Mutations in a minibinder against a Fic family protein from Halobacteria

The target was a Fic family protein from Halobacteria, possibly a single domain of it.

Target sequence: MIENIREYIEESNKIEGVHEEQAVENSLAAWQYLQGKERLTHEVIRQAHLRIMERRQPDIAGEYRDCRVYVGGHVPPEPEQVKQLMTELLGAANRPETPVDALRWHVRFEKIHPFADGNGRVGRMLYWWHCRQIGVTPILFRAMDREGYYGLFRGGDASAD

Starting binder sequence: METKEELRERQREKLKRLREMLKKMQEKLEKAKGDPKLAAEAKEIVDLLKRIINRAKQMMKKAKSKREMKMVLFVMDSYLSQMSDLIEKYEKKQ

A model of the two together, with the target as the first chain:
Amino acid sequence: MIENIREYIEESNKIEGVHEEQAVENSLAAWQYLQGKERLTHEVIRQAHLRIMERRQPDIAGEYRDCRVYVGGHVPPEPEQVKQLMTELLGAANRPETPVDALRWHVRFEKIHPFADGNGRVGRMLYWWHCRQIGVTPILFRAMDREGYYGLFRGGDASAD
Amino acid sequence: METKEELRERQREKLKRLREMLKKMQEKLEKAKGDPKLAAEAKEIVDLLKRIINRAKQMMKKAKSKREMKMVLFVMDSYLSQMSDLIEKYEKKQ
């Protein structure tokens, strides 16, 4: 399994079409920040996003979106609902225990889509963080496999299953 | 449209493939006893396969909806691909 966080970040960035070395360094800084955290909070997630995005998109970095967004032909929640939905997702009842649990959490995070941009990179980093907390080896989301990965977000609401 | 039983059968098939990889690597570990570095690498792969097989069984037990069963299949496919790559790299060192 993969143990190299840099390789994971490189592949995660490639999924978004991001190839520059500075973006890898920004994501590494976010990962380093997360390593000291025992649980995820709104502030922890916002600070991870800040580190990933602040150089490239300082106007949105570290802040939940205040605008409507459209993703993959569906409409994520209204901006006013983002904080409440994230509060529910962060609840103890949703803490992952298996790789599928971590993946389900990731899918729910992406469906909430709390940021104006950078949700994929933050979300995949939080997936790895969850895997490390529960002692499981994370799967590698590879750019070459992105069709299968995007398939996780198509169709019905994963949380409603 | 696949039924839950069809999805379960696909999960069982993937679990069987993981078990076959484990058996193969256990045989390679035994044959590597003359080379401590190679034996240590084989043992790491064996231990990893044991852990992911146990996790796969847990996920299969917990998955109740078709959506959850498909997520289990996705995770198992990823494990199969990554373990196949590790085994291939190990074999090239022999």

All structures were generated by a model, and all effects on binding were predicted by scoring their interfaces, not measured.

1. The first round introduced K62->R in helix 2 of the binder, and the variant ranked worse than the starting design. The lysine had formed a salt bridge with target E97 and rested against T98, whereas the arginine paired with target D101 instead. Since the charge was conserved, side-chain shape may have mattered here. K62 was retained.

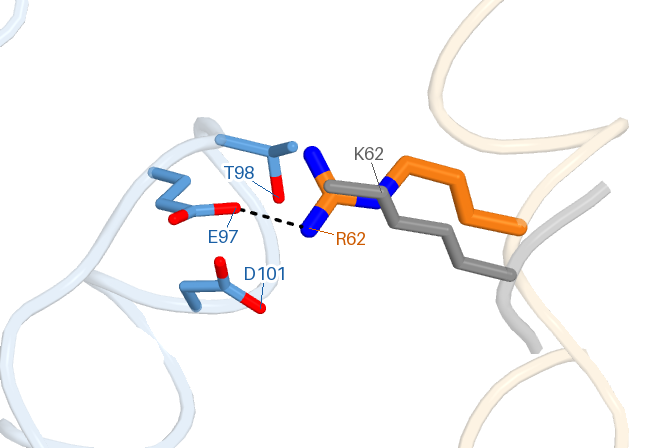
K62->R near target E97, T98 and D101, with the old side chain in gray, the new one in orange and target residues in blue. Here and below, any dashes link polar atoms that lie close in one sampled model; the text goes by what most predictions agree on, which may be fewer bonds.

2. With Y79->L and L86->W in helix 3, the design was inferior by the score and could not be placed reliably on the target. Binder Y79 had hydrogen-bonded to the backbone of target T137 and touched I139, while binder L86 had contacted target M1. Leucine cannot make that hydrogen bond, and tryptophan adds considerable bulk, so either could have been responsible. Neither was kept.

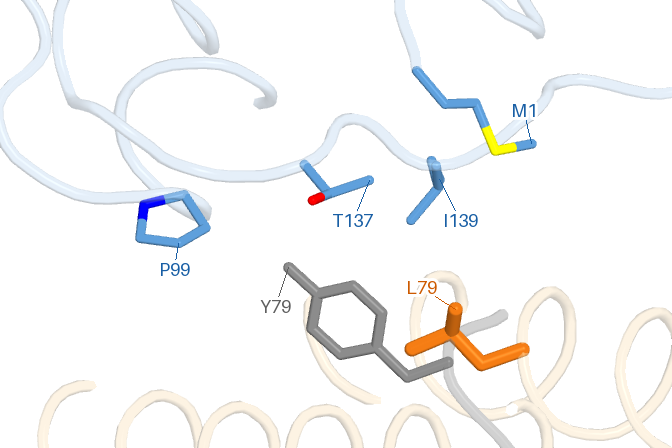
Y79->L with target M1, P99, T137 and I139.

3. Combining S65->T, in a binder loop, with F74->Y, in helix 3, left the rank essentially unchanged. Neither residue at 65 engaged the target consistently. F74 had lain among target L103, I139, G148, Y149 and L152; the tyrosine kept I139, Y149 and L152 and added F141. Binder S78 gained a hydrogen bond to the target L140 backbone, but binder K62, V72 and S81 lost interactions with target E97, V100 and R142, respectively. The starting design remained the best so far.

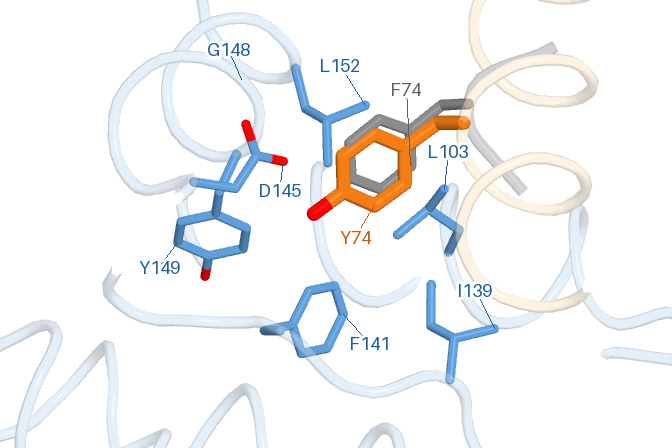
F74->Y with target L103, I139, F141, Y149 and L152.

4. The helix 3 mutations R67->K and Q82->D scored on a par with the starting design and were not adopted. The aspartate kept the contact with target M1, adding a hydrogen bond to its backbone and a salt bridge with target R142. The lysine, however, gave up the arginine's hydrogen bond to the target L152 backbone and approached the like charge of target K111. Binder Y79 also lost its contacts with target T137 and I139. Gains and losses may have cancelled.

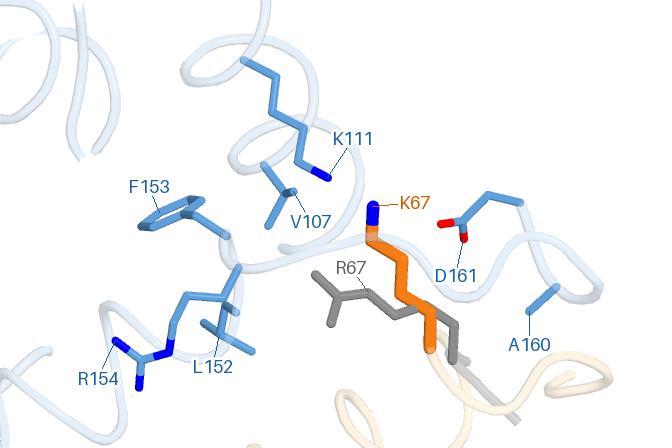
R67->K with target V107, K111 and L152.

5. R55->F in helix 2, together with R67->H, made no appreciable difference to the rank. R55 had hydrogen-bonded to the backbone of target I134 and touched V136; the phenylalanine instead lay against T98, P99 and V136. At 67, histidine exchanged contacts with target L152 and A158 for one with G156. Neither arginine's hydrogen bond appeared essential, and the pair was set aside.

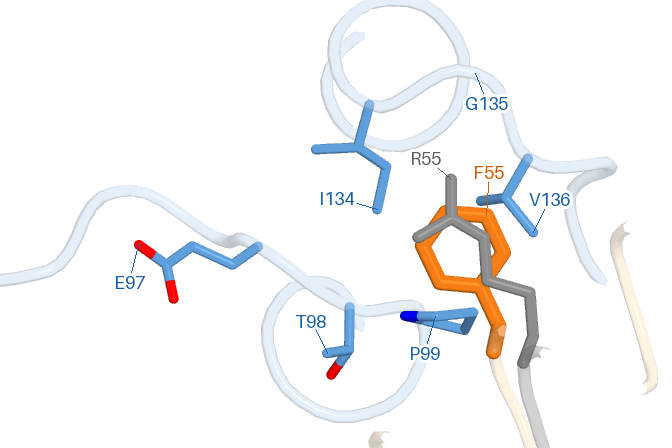
R55->F with target T98, P99, I134 and V136.

6. R55->A alone gave a design expected to be a stronger binder, which became the best so far. The alanine relinquished target I134 and V136 and sat against P99. A small side chain may let helix 2 settle more comfortably against this proline, consistent with the lack of gain when bulky phenylalanine was tried alongside R67->H.

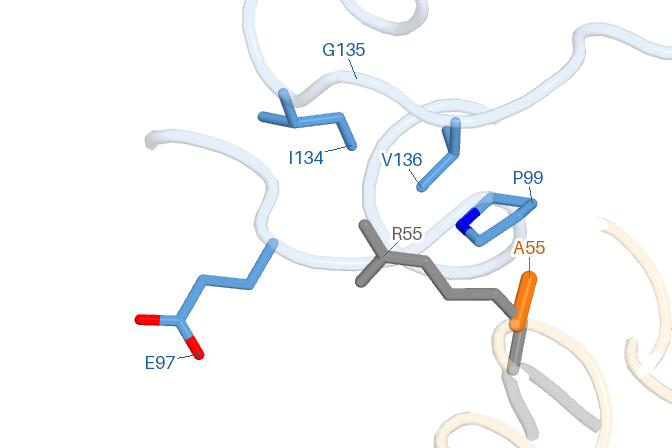
R55->A with target P99, I134 and V136.

7. The helix 3 mutation M71->L ranked level with the best design so far. Methionine had reached target V100, L103 and R104, but the shorter, branched leucine touched only V100, and binder R67 lost its hydrogen bond to target L152. Another hydrophobic residue thus seemed acceptable despite the reduced contact. M71 stayed.

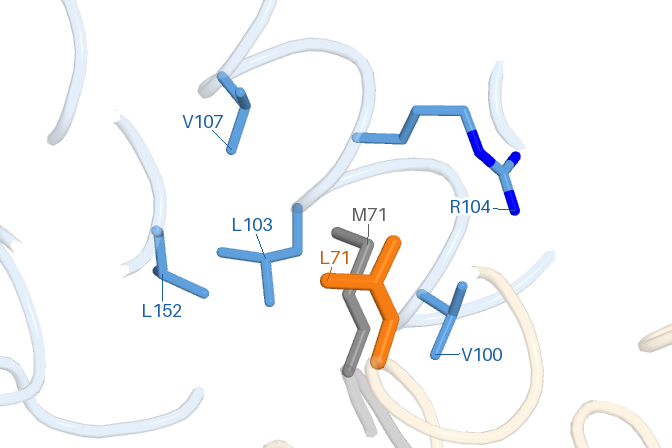
M71->L with target V100, L103 and R104.

8. When E68->L and M71->R were made together in helix 3, the design ranked far worse, and its position on the target became uncertain. Binder E68 had only grazed target R104, whereas binder M71 had nestled against V100, L103 and R104. An arginine at 71 would put positive charge on a largely hydrophobic patch beside target R104, with the nearby glutamate no longer there to offset it. This plausible cause was not isolated, and both mutations were discarded.

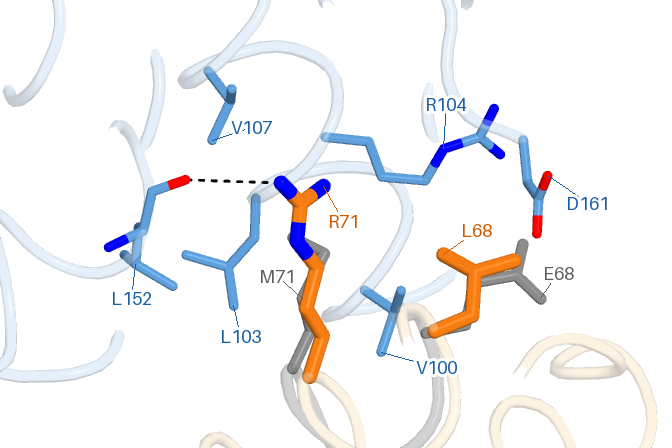
M71->R and E68->L with target V100, L103 and R104.

9. L86->Q was neutral by the score and was not carried forward. Glutamine contacted target M1 as leucine had, suggesting that this position did not require a hydrophobic side chain. Elsewhere, binder E68 and V75 gained contacts with target R104 and V100, respectively, while binder K62 lost T98.

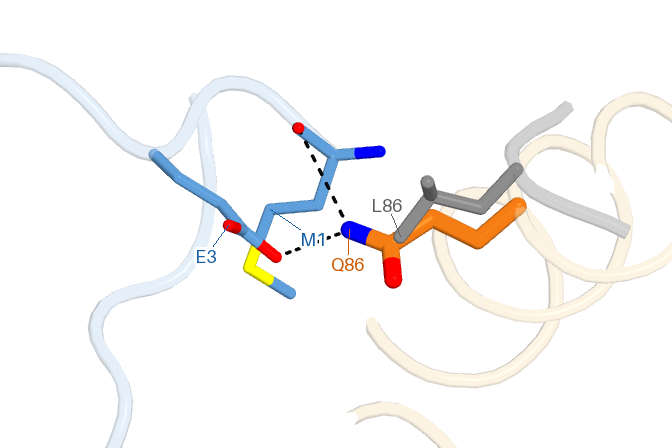
L86->Q with target M1 and E3.

10. The pairing of M59->F in helix 2 with M71->A was expected to be a much weaker binder, and no dependable binding mode emerged. Binder M59 had covered target P99 and V100, and binder M71 had covered V100, L103 and R104. A rigid ring might have crowded the first site, while alanine might have left a gap at the second. Their effects could not be separated, and both methionines were retained.

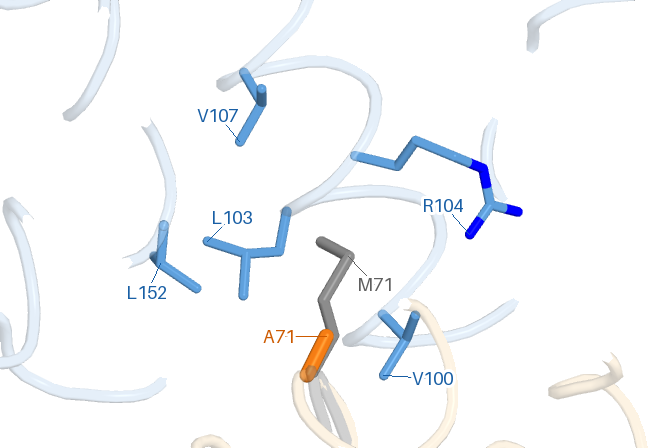
M71->A, laid onto the earlier design's pose, with target V100, L103 and R104.

11. On its own, F74->L was markedly inferior by the score, and the model no longer docked the binder with confidence. The phenylalanine had occupied the site lined by target L103, I139, G148, Y149 and L152. Because tyrosine had been tolerated in round 3, hydrophobicity alone seemed insufficient, and the site probably needed the size and flat shape of an aromatic ring. The mutation was rejected.

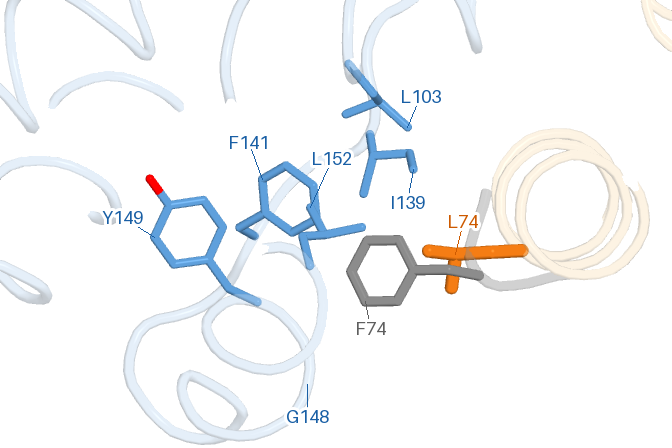
F74->L with target L103, I139, G148, Y149 and L152.

12. A variant carrying K62->D and L86->M ranked much worse and lacked a well-defined placement. In the best design so far, binder K62 bridged both E97 and D101 of the target and touched T98, so an aspartate there would face like charges. Binder L86, next to target M1, had already accepted glutamine. Charge reversal was therefore the likelier cause, although it was not tested alone. Neither mutation was kept.

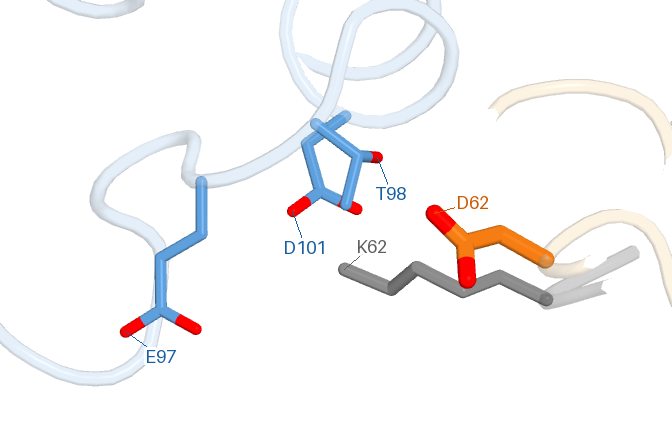
K62->D with target E97, T98 and D101.

13. K62->L with M71->K yielded a design expected to be a far weaker binder, with no trustworthy model of the complex. Leucine at 62 could not form the salt bridges to target E97 and D101, and lysine at 71 would bring charge to target V100 and L103, close to the positive R104. Either mismatch might have sufficed, and both mutations were dropped.

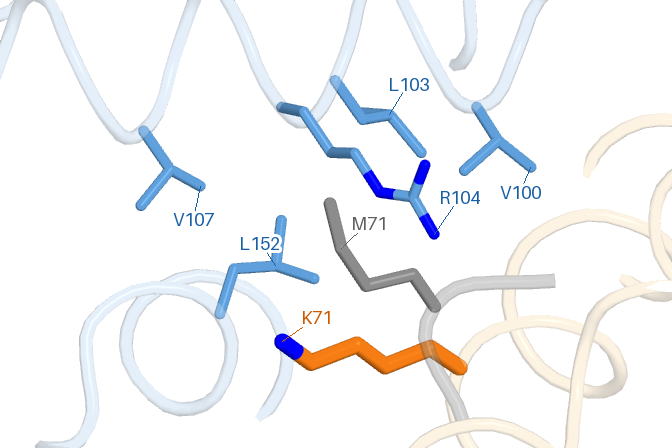
M71->K with target V100, L103 and R104.

14. R51->K in helix 2, combined with F74->Y, proved superior by the score, and both entered the best design so far. R51 had brushed target E3 and T137, whereas the lysine made no persistent contact. The tyrosine kept target L103, I139 and L152 but not G148 or Y149. Binder Y79 gained target P99 and binder L86 gained I2, while binder K62 lost T98 and binder S81 lost its hydrogen bond to R142. These shifts did not clearly explain the improvement. F74->Y had been part of a neutral pair in round 3, and neither mutation could be credited individually.

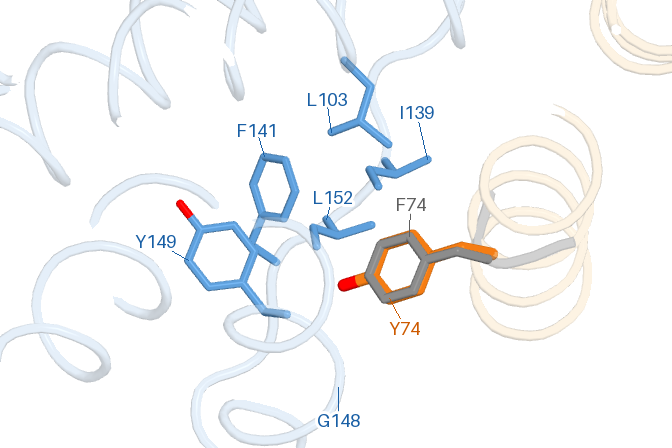
F74->Y with target L103, I139, G148, Y149 and L152.

15. Introducing S78->N and Q82->N in helix 3 produced a far worse rank and an unresolved binding mode. Binder S78 had abutted target I139, and binder Q82 by now lay along I139 and L140, hydrogen-bonding to the backbone of P138 and L140. Asparagine may have been too large at 78 or too short at 82. The similarly short aspartate had been tolerated at 82 in round 4, albeit in an earlier design, so length alone was a doubtful explanation. The pair was discarded.

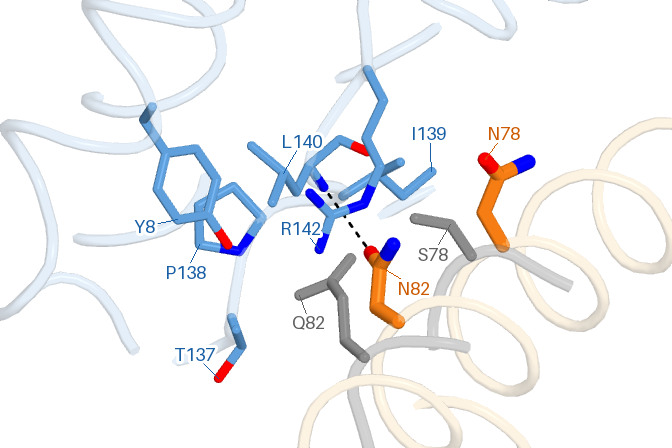
Q82->N and S78->N with target P138, I139 and L140.

16. With L48->A in helix 2, the design was expected to be a much stronger binder and became the best so far. Leucine had contacted target T137, whereas alanine met target I2. Binder E44 gained a hydrogen bond to the I2 backbone, and binder Y74 gained one to target D145. Removing bulk probably made room for the target's N-terminus against helix 2.

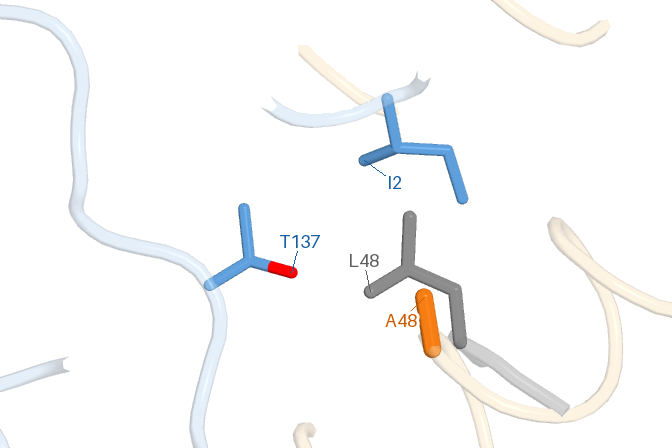
L48->A with target I2 and T137.

17. R67->F ranked neither better nor worse and was not retained. The arginine no longer had a stable partner on the target, while the phenylalanine lay against target G155 and G156, and binder E68 formed a salt bridge with target R104. As with lysine and histidine earlier, the identity of residue 67 seemed to matter little.

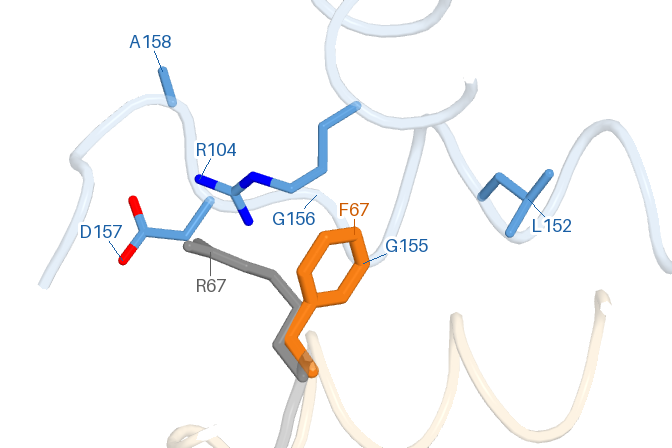
R67->F with target R104, G155 and G156.

18. The mutation L86->I was comparable by the score to the best design so far. Both isomers contacted target I2. Binder E68 gained a salt bridge with target R104, but binder E44 lost its contact with target M1 and its hydrogen bond to I2, perhaps an even trade. L86 was kept.

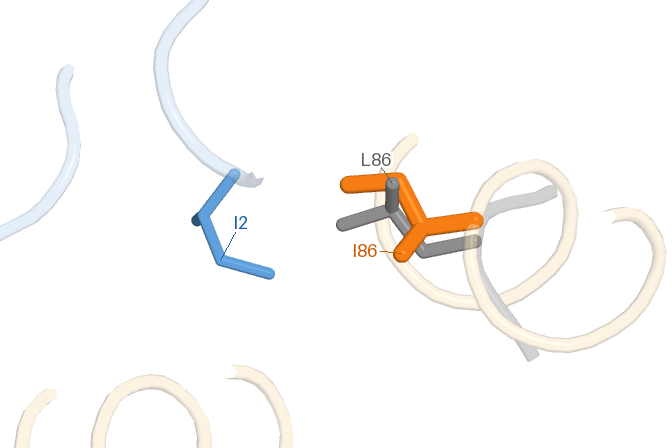
L86->I with target I2.

The best design overall came from round 16 and carried L48->A, R51->K, R55->A and F74->Y. It ranked far better than the starting design, and its interface was predicted with confidence.

Final binder sequence: METKEELRERQREKLKRLREMLKKMQEKLEKAKGDPKLAAEAKEIVDALKKIINAAKQMMKKAKSKREMKMVLYVMDSYLSQMSDLIEKYEKKQ

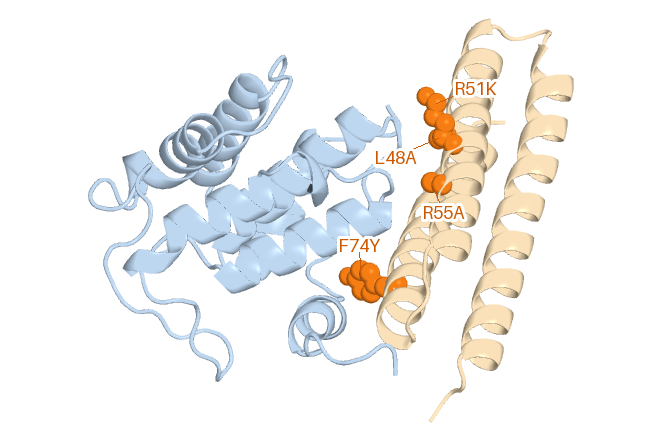
The final complex, with the target in pale blue, the binder in pale orange and side chains that differ from the start as orange spheres.

For this target, the predictions favored a largely hydrophobic face on binder helices 2 and 3. It included an aromatic ring at 74 against target I139, Y149 and L152, with tyrosine also able to hydrogen-bond to D145. Binder M59, M71, V72 and V75 together covered target P99, V100, L103 and neighboring residues. Small side chains were favored at binder 48 and 55, opposite target I2 and P99, where each alanine improved the rank on its own.

Polar contacts completed the modelled interface. Lysine was preferred at binder 62, facing target E97 and D101. Binder Y79 and Q82 hydrogen-bonded to the backbone of the target's T137–L140 loop, with binder S78 beside I139. Binder E44 hydrogen-bonded to the target I2 backbone, and binder D85 paired with target R142. Binder position 67 accepted varied side chains, and 86 accepted glutamine or isoleucine.

The predictions argued most directly against leucine at binder 74 and arginine at 62. On the less certain evidence of paired mutations, they also disfavored an acidic or hydrophobic residue at 62, a basic residue or alanine at 71, and asparagine at both 78 and 82.